The starting design was an antibody Fv that sat, through its heavy-chain CDRs, on a largely helical surface of a PqqD family peptide modification chaperone from Paenibacillus macerans.

Target sequence: MSNICKKIKSPCHKVQDDLYLVLSPVGNMVALNESLYFIWDNCNGRKSSHDMAVKLYDLCTNKHEININQMESDIDDAIVSLLEDQLIVRV

Starting design: VH: EVQLQQSGAELVRPGASVKLSCTASGFTFTLIYLHWVKQRPEQGLEWIGRIKIMFGIRRYAPKFQDKATITADTSSNTAYLQLSSLTSEDTAVYYCTRKDNGDTNVISYWGQGTTLTVSS VL: DIQMTQTTSSLSASLGDRVTISCRASQDIGKHVNWYQQKPDGTVKLLIYYASNLASGVPSRFSGSGSGTDYSLTISNLEQEDIATYFCQQNRYTNYTFGGGTKLEIK

Predicted structure:
């Protein structure tokens, strides 16, 4: 079953290259790198982990080294991390 | 041709901090999980933690949550293990390892190890 | 945390023997068990993953089996190069714990 999630509207500030700070609803500052920020920003209540894996795969220059099923699994791990940090919710 | 080259042996005093390094070659660094493992003769192998390089997501064994910090620098293909508030219990060989990014979900490549000695 | 127990800490055998090294998990880990060989010089390599799959480049005299909580590594036709310490590891649940190791010596 696909993980469909929606980001929680939270204050977010890019503080330097490859670093975003997001203030979670419970008051924790969470650090995201560029790639994890991309996943968080793409959680719109409609995209699955597979949809995001396809999108990220299309942006990569080294496609021959990428297994899409592994990318989907890696994105599932990212979603778990964002859920634990209370930056997204399941829909 | 996969290689994980670790930094050299360290001799440090109790209470100090140390940062061990692991430089990767022969694969796309951002596609892996990189793990750190501690080995002492009487304690065997202990998993310290991992980082998913692409997302910077870190997980630690509970024992190491307040001891270890795992970081990575994608511009140099180098991962780091920082150990703080060193004691004699931190004297060990430390390995960096990588999870195979293919269809297997296992640690398959190990660095040569870095010996850390904590001595008063 | 999942405890991985290798009750035999050392084991002696003769060249050509068949040896079996056991590993028990404190709970069902669904075949998420790996086996590693550490040579006396400290070099570590993967032998078996997912309980029974042979890693690339590993001789076919190595095999793994088991399910649930009980797993084993078997070395058939023991060779001199098999002098090493063998570790099991579970990788189903974070904290990916290792067994205590079994040192294999050849007489």
């Amino acid at each position: 079953m696909s993980n469909i999630c929606k980001k929680i509207k939270s204050p977010c500030h890019k503080v330097q290259d490859d670093l975003y700070l997001v203030l979670s609803p419970v008051g924790n500052m969470v650090a995201l790198n560029e790639s994890l920020y991309f996943i968080w920003d793409n959680c719109n209540g409609r995209k699955s982990s597979h949809d995001m894996a396809v999108k990220l795969y299309d942006l990569c220059t080294n496609k021959h080294e990428i297994n899409i099923n592994q990318m989907e699994s890696d994105i599932d791990d990212a979603i778990v991390s964002l859920l634990e940090d209370q930056l997204i919710v399941r829909v | 041709e996969v290689q994980l080259q670790q930094s050299g042996a360290e001799l440090v005093r109790p209470g100090a901090s140390v940062k061990l390094s692991c430089t990767a070659s022969g694969f796309t660094f951002t596609l892996i999980y990189l793990h750190w493992v501690k080995q002492r003769p009487e304690q065997g192998l202990e998993w310290i933690g991992r980082i998913k390089i692409m997302f910077g997501i870190r997980r630690y064994a509970p024992k190491f949550q307040d001891k270890a910090t795992i970081t990575a620098d994608t511009s140099s293909n180098t991962a780091y293990l920082q150990l703080s508030s060193l004691t004699s219990e931190d004297t060990a060989v430390y390995y960096c390892t990588r999870k195979d990014n293919g269809d297997t979900n296992v640690i398959s490549y190990w660095g040569q190890g870095t010996t850390l000695t904590v001595s008063s | 945390d999942i405890q991985m127990t290798q009750t035999t800490s050392s084991l002696s055998a003769s060249l050509g023997d068949r040896v079996t090294i056991s590993c028990r998990a404190s709970q069902d880990i669904g075949k998420h068990v790996n086996w590693y060989q550490q040579k006396p010089d400290g070099t570590v390599k993967l032998l078996i993953y997912y309980a029974s799959n042979l890693a690339s480049g590993v001789p076919s005299r190595f095999s793994g089996s088991g399910s649930g909580t009980d797993y084993s590594l078997t070395i058939s036709n023991l060779e001199q190069e098999d002098i090493a310490t063998y570790f099991c590891q579970q990788n189903r649940y974070t904290n990916y714990t290792f067994g205590g190791g079994t040192k294999l010596e050849i007489k």

Residues are numbered sequentially along each chain, not by an antibody scheme. CDR-H2 lay against the target's L36, I39, I75 and A78 and the acidic residues beside them, CDR-H1 reached the target loop around N62 and E65, and CDR-H3 met target N67 and Q70. All structures and binding outcomes here are predictions from modelling, not measurements. Each mutant was made from, and compared with, the running best.

The first mutant carried heavy-chain F55L/K99T. F55 had rested among target S35, L36, I39, D74, I75 and A78, its backbone hydrogen-bonded to N33, while K99 had no consistent partner. Predicted binding went down sharply, and no reliable binding mode emerged. Leucine may have underfilled this largely hydrophobic site, although the mutations were not separated.

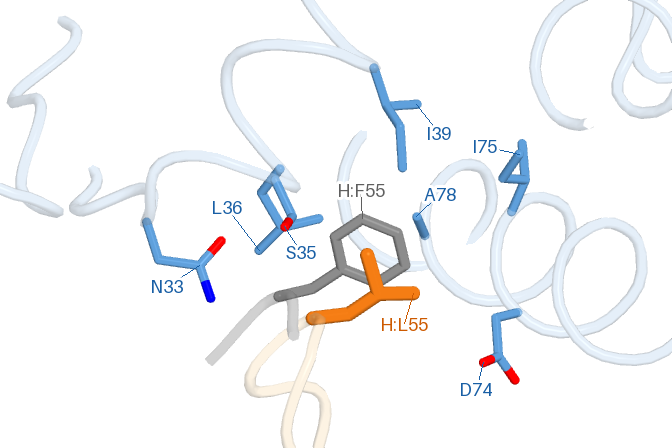
Heavy-chain F55L is shown with the old side chain gray, the new one orange, and target N33, S35, L36, I39, D74, I75 and A78 blue. The close-ups each come from a single predicted structure, whose polar contacts are dashed; a bond that most other predictions lack is treated as absent in the text.

Heavy-chain T28N replaced a CDR-H1 threonine that hydrogen-bonded to target N62 and E65. Modelled binding worsened greatly, and the Fv could not be placed with confidence. Asparagine also forms hydrogen bonds, so the reach or branched shape of threonine probably mattered.

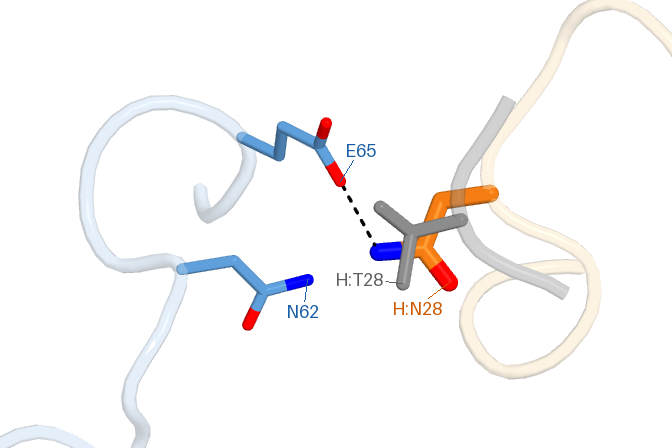
Heavy-chain T28N is shown beside target N62 and E65.

Heavy-chain L31F/Y33Q/D103N altered a leucine lying against target E65 and I66, a tyrosine hydrogen-bonded to D77 and an aspartate hydrogen-bonded to N67. Introduced into the running best, it produced a loss in predicted binding. F31 touched target C60, N62 and I66, but Q33 and N103 found no lasting partners, and heavy-chain I57 lost its packing with target L36, A78 and S81. These losses plausibly outweighed anything the new ring offered.

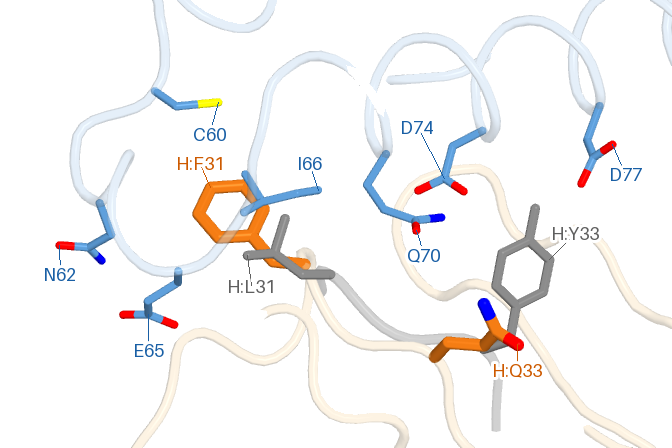
Heavy-chain L31F/Y33Q is shown with target C60, N62, E65, I66, Q70, D74 and D77.

In heavy-chain I57R/R59Y/N101F, the original isoleucine had contacted target L36, A78 and S81, the arginine had formed a salt bridge with E84, and the asparagine had leaned on Q70. This mutant was expected to bind far less tightly than the running best. Its placement was uncertain. A charge on a nonpolar patch and the removal of a salt bridge could each have contributed.

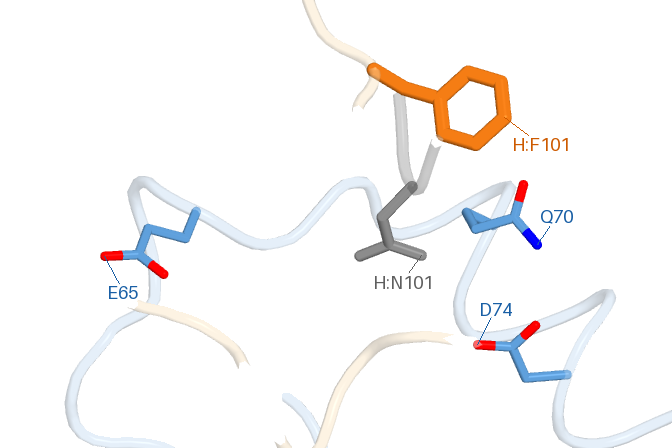
Heavy-chain N101F is laid onto the earlier design's pose, near target E65, Q70 and D74.

Heavy-chain R59E reversed the charge of the CDR-H2 residue paired with target E84. In silico, affinity declined steeply relative to the running best, and no dependable complex was obtained. Repulsion between the new glutamate and target E84 was the likely cause.

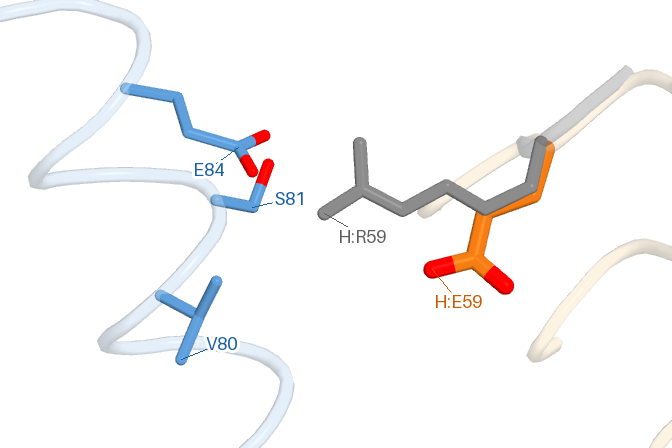
Heavy-chain R59E is superposed on the earlier design's pose, beside target V80, S81 and E84.

Heavy-chain F55A removed the ring nestled among target L36, I39, I75 and A78. Computed binding went down markedly, leaving no well-defined orientation. As a single mutation, it implicated the phenylalanine directly, probably because a methyl group could not cover the hydrophobic surface between these helices.

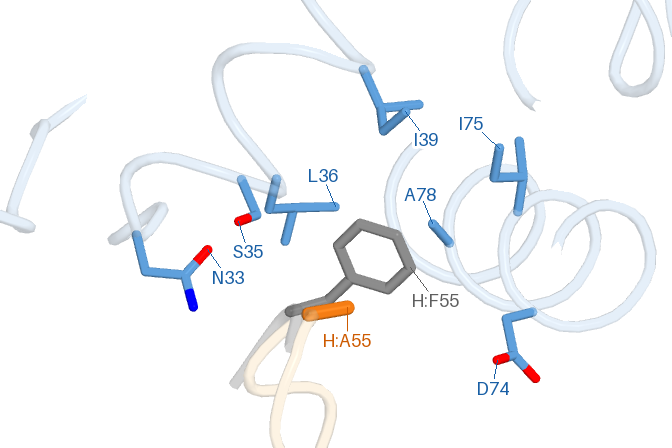
Heavy-chain F55A is laid onto the earlier design's pose, among target residues including L36, I39, I75 and A78.

Heavy-chain L31Y exchanged the CDR-H1 leucine that lay against target E65 and I66. Predicted binding improved, and this mutant became the running best. Y31 spread across target C60, T61, N62, E65 and I66 and hydrogen-bonded to the T61 backbone. Elsewhere, heavy-chain Y33 gained packing against target D74, and heavy-chain R50 a salt bridge to target D77. A broad ring with a polar tip seemed to suit a loop offering both side-chain surface and exposed backbone.

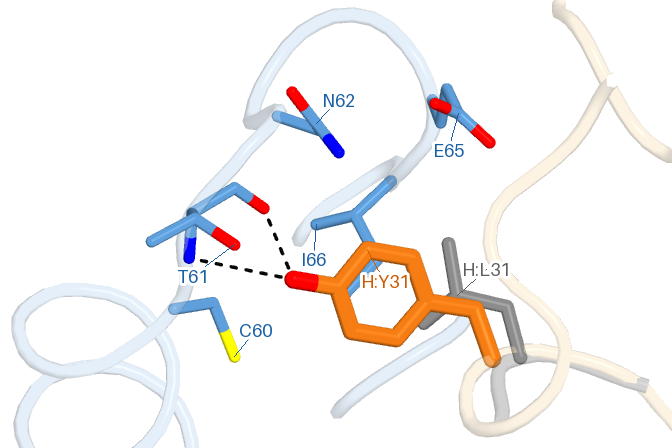
Heavy-chain L31Y is shown with target C60, T61, N62, E65 and I66.

Heavy-chain Y31F/D103A removed the hydroxyl from the tyrosine bonded to target T61 and trimmed an aspartate that by now made no persistent contact. In the running best, the pair produced a large loss in modelled binding, with no trustworthy arrangement of the complex. The hydroxyl may have mattered, but an indirect effect of D103A could not be excluded.

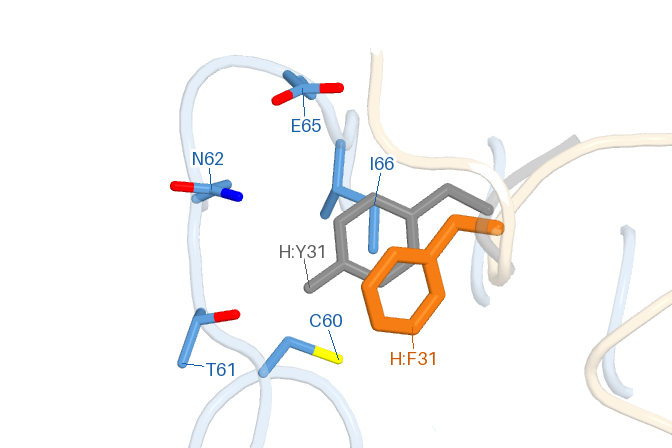
Heavy-chain Y31F is superposed on the earlier design's pose, with target C60, T61, N62, E65 and I66.

Heavy-chain F29I/Y33R changed a CDR-H1 phenylalanine without a regular target partner and the tyrosine then hydrogen-bonded to target D74 and D77. The mutant was predicted to bind more tightly than the running best, and both mutations were carried forward. I29 stayed out of contact, whereas R33 formed a salt bridge with target D74 and lay against Q70. Heavy-chain K52 gained a salt bridge to target D77, and heavy-chain D100 engaged target Q70. The links from heavy-chain Y31, I57 and R59 to the target's T61 backbone, S81 and E84, respectively, were lost. A positive charge facing the acidic helix was the likelier source of the gain, though it was not tested alone.

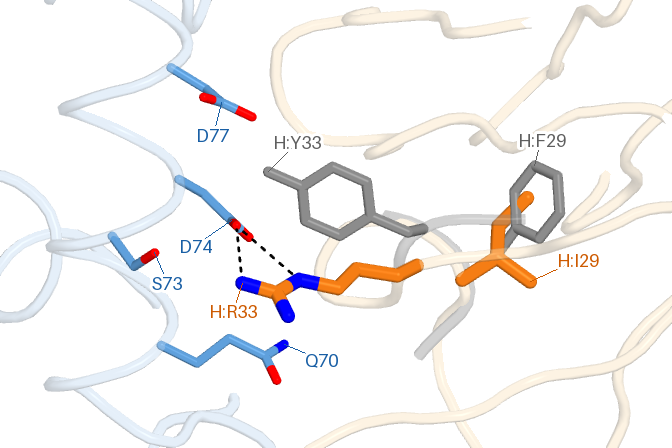
Heavy-chain F29I/Y33R is shown with target Q70, S73, D74 and D77.

Next came heavy-chain M54K/G102Y/D103S. M54 had rested on target L56 and M71, its backbone bonded to N33. The G102 backbone had bonded to target N67, which D103 only grazed. Computed affinity fell far below that of the running best, and the Fv found no clear position. Lysine in a hydrophobic spot, or a bulky ring in place of glycine, could have been responsible.

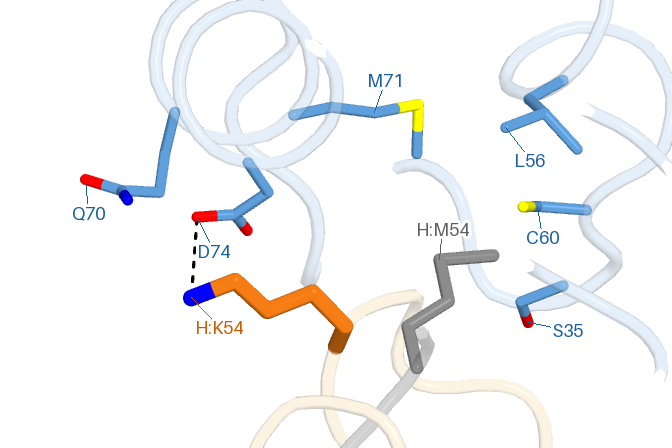
Heavy-chain M54K is shown with target S35, L56, C60, Q70, M71 and D74.

Heavy-chain N101P/G102D altered CDR-H3 residues whose backbones hydrogen-bonded to target Q70 and N67, respectively. Predicted binding went down substantially. P101 lay against target Q70 and D102 merely brushed N67, with neither hydrogen bond retained. Proline restricts the backbone, as does giving up glycine, so the loop may have been unable to keep its shape.

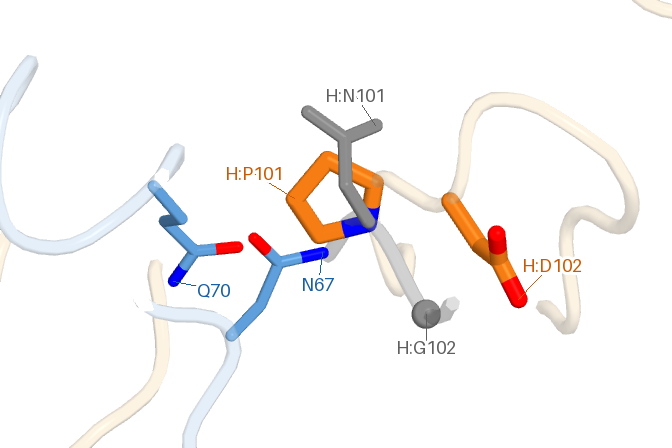
Heavy-chain N101P/G102D is shown beside target N67 and Q70.

Light-chain T94L changed a CDR-L3 residue that had no sustained contact with the target. Modelled binding held about level, and the mutation was not kept. The leucine likewise found no partner, suggesting that this position lay outside the interface.

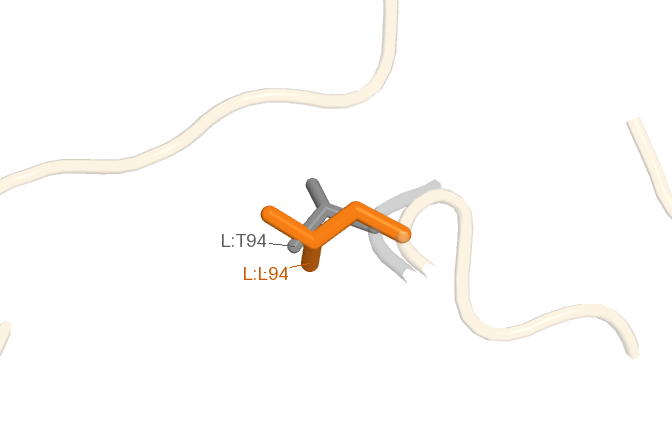
Light-chain T94L is shown with no target residue close enough to draw.

Heavy-chain T28G/D100E/N101H replaced the threonine hydrogen-bonded to target N62 and E65, the aspartate that bonded to and leaned on Q70, and the asparagine whose backbone also bonded to Q70. Introduced into the running best, these mutations produced a severe loss in predicted binding. The complex was too uncertain for contacts to be assigned. The result agreed with the earlier sensitivity of heavy-chain T28, although the CDR-H3 mutations may have shared the blame.

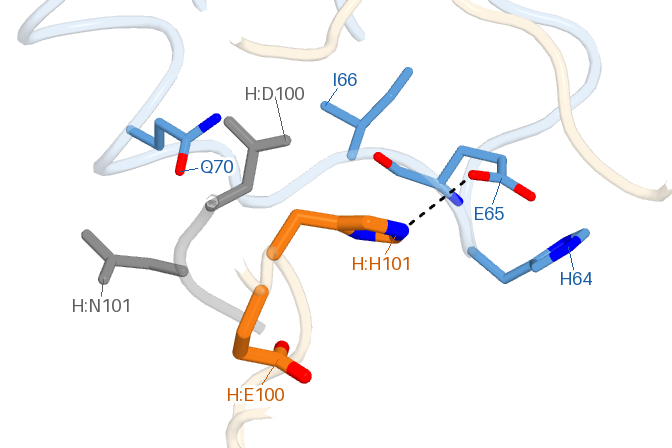
Heavy-chain D100E/N101H is shown with target H64, E65, I66 and Q70.

Heavy-chain N101P was then made alone, at the residue whose backbone bonded to target Q70. This mutant was expected to bind less tightly than the running best. P101 touched Q70 without the hydrogen bond, and heavy-chain Y31 gained a backbone bond to that glutamine. Heavy-chain G102 lost its bond to target N67, and heavy-chain K52 its packing against target D74. Proline's rigidity and lack of an amide hydrogen probably disturbed the loop. The loss was smaller than with N101P/G102D, implying that G102D had added harm in that setting.

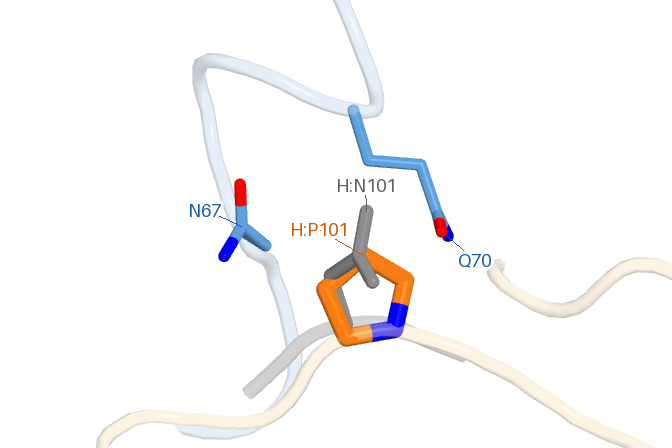
Heavy-chain N101P is shown beside target N67 and Q70.

In heavy-chain K52I/K99N/G102D, K52 had formed salt bridges with target D74 and D77, K99 had lacked a stable partner, and the G102 backbone had bonded to target N67. In silico, affinity improved over the running best, and all three mutations were retained. I52 lay against target D74 and D77, N99 hydrogen-bonded to target Q70, and D102 only skimmed that glutamine. Heavy-chain R33 added a salt bridge to target D77, and heavy-chain I57 regained target L36 and S81. Heavy-chain R33 and D100 stopped packing against target Q70, and D100 lost its side-chain bond to it. The arginine may have taken over the charge pairing of K52 while N99 supplied a new polar contact, but no single mutation could be credited.

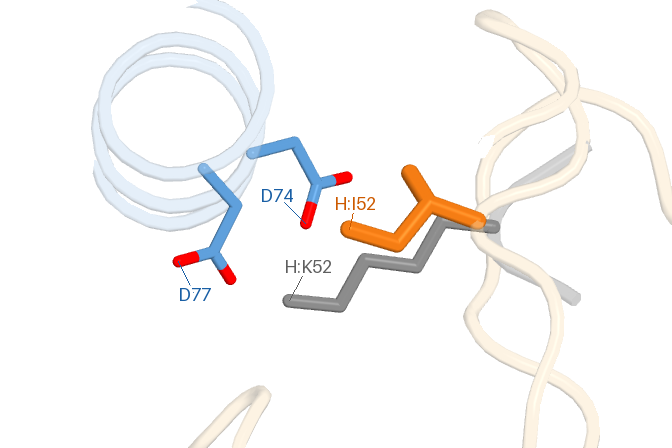
Heavy-chain K52I is shown with target D74 and D77.

Heavy-chain N101L put leucine at the CDR-H3 position whose backbone bonded to target Q70. Predicted binding stayed essentially where it was, and asparagine was kept. L101 made the same hydrogen bond, suggesting that the main chain mattered more here than the side chain.

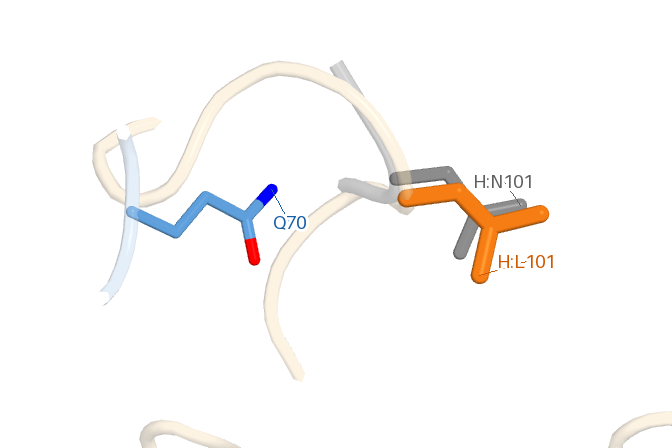
Heavy-chain N101L is shown beside target Q70.

Heavy-chain R59G/N99D replaced the arginine that was again paired with target E84 and the asparagine bonded to target Q70. Computed binding worsened greatly. Neither new residue kept hold of the target, and Q70 also lost its backbone bonds from heavy-chain D100 and N101 and its packing with heavy-chain T104. Removing a positive charge and adding a negative one probably suited this acidic surface poorly, though their separate effects were unknown.

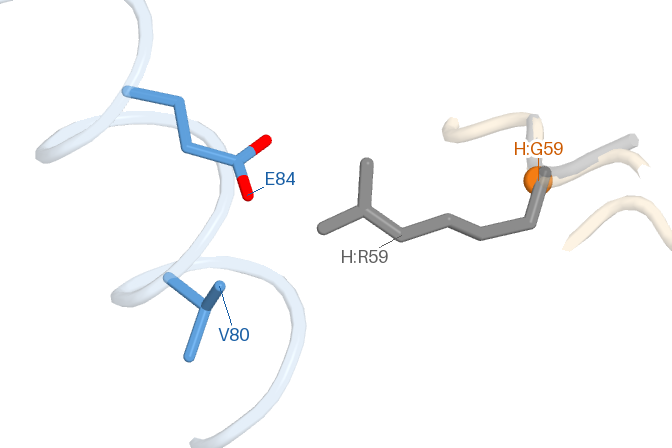
Heavy-chain R59G is shown with target V80 and E84.

The best design overall carried heavy-chain F29I/L31Y/Y33R/K52I/K99N/G102D with an unchanged light chain. It was predicted to bind far better than the starting design, and its interface was modelled with confidence.

Final design: VH: EVQLQQSGAELVRPGASVKLSCTASGFTITYIRLHWVKQRPEQGLEWIGRIIIMFGIRRYAPKFQDKATITADTSSNTAYLQLSSLTSEDTAVYYCTRNDNDDTNVISYWGQGTTLTVSS VL: DIQMTQTTSSLSASLGDRVTISCRASQDIGKHVNWYQQKPDGTVKLLIYYASNLASGVPSRFSGSGSGTDYSLTISNLEQEDIATYFCQQNRYTNYTFGGGTKLEIK

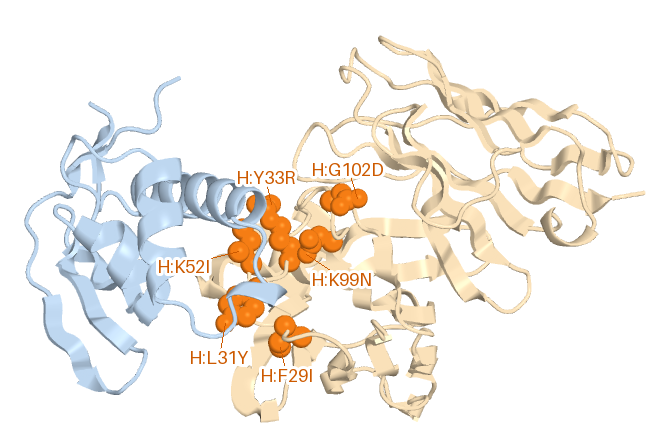
The whole final complex is shown with the target pale blue, the binder pale orange and the side chains that differ from the start as orange spheres.

Taken together, the predictions favored a hydrophobic CDR-H2 anchor bordered by positive charge. Heavy-chain F55 placed a large aromatic ring among target L36, I39, L56, I75 and A78, flanked by nonpolar heavy-chain M54 and I57. Heavy-chain R33, R50 and R59 faced the acidic helix bearing target D74, D77 and E84, and with those arginines present, heavy-chain position 52 did not need a charge. At the target loop around E65, the models preferred threonine at heavy-chain position 28 and tyrosine at 31. Target Q70 was held by neutral heavy-chain N99, the backbone of D100 and N101, and packing from T104.

Leucine at heavy-chain position 101 or light-chain position 94 made little predicted difference, and the contacts did not establish a benefit from heavy-chain I29 or D102. On the heavy chain, the predictions argued most directly against shrinking F55, replacing T28 with asparagine, placing an acid at position 59 or putting proline at 101. Less certainly, because the evidence came from combined mutations, they also disfavored charges at positions 54 and 57, an acid at 99 and removal of the Y31 hydroxyl.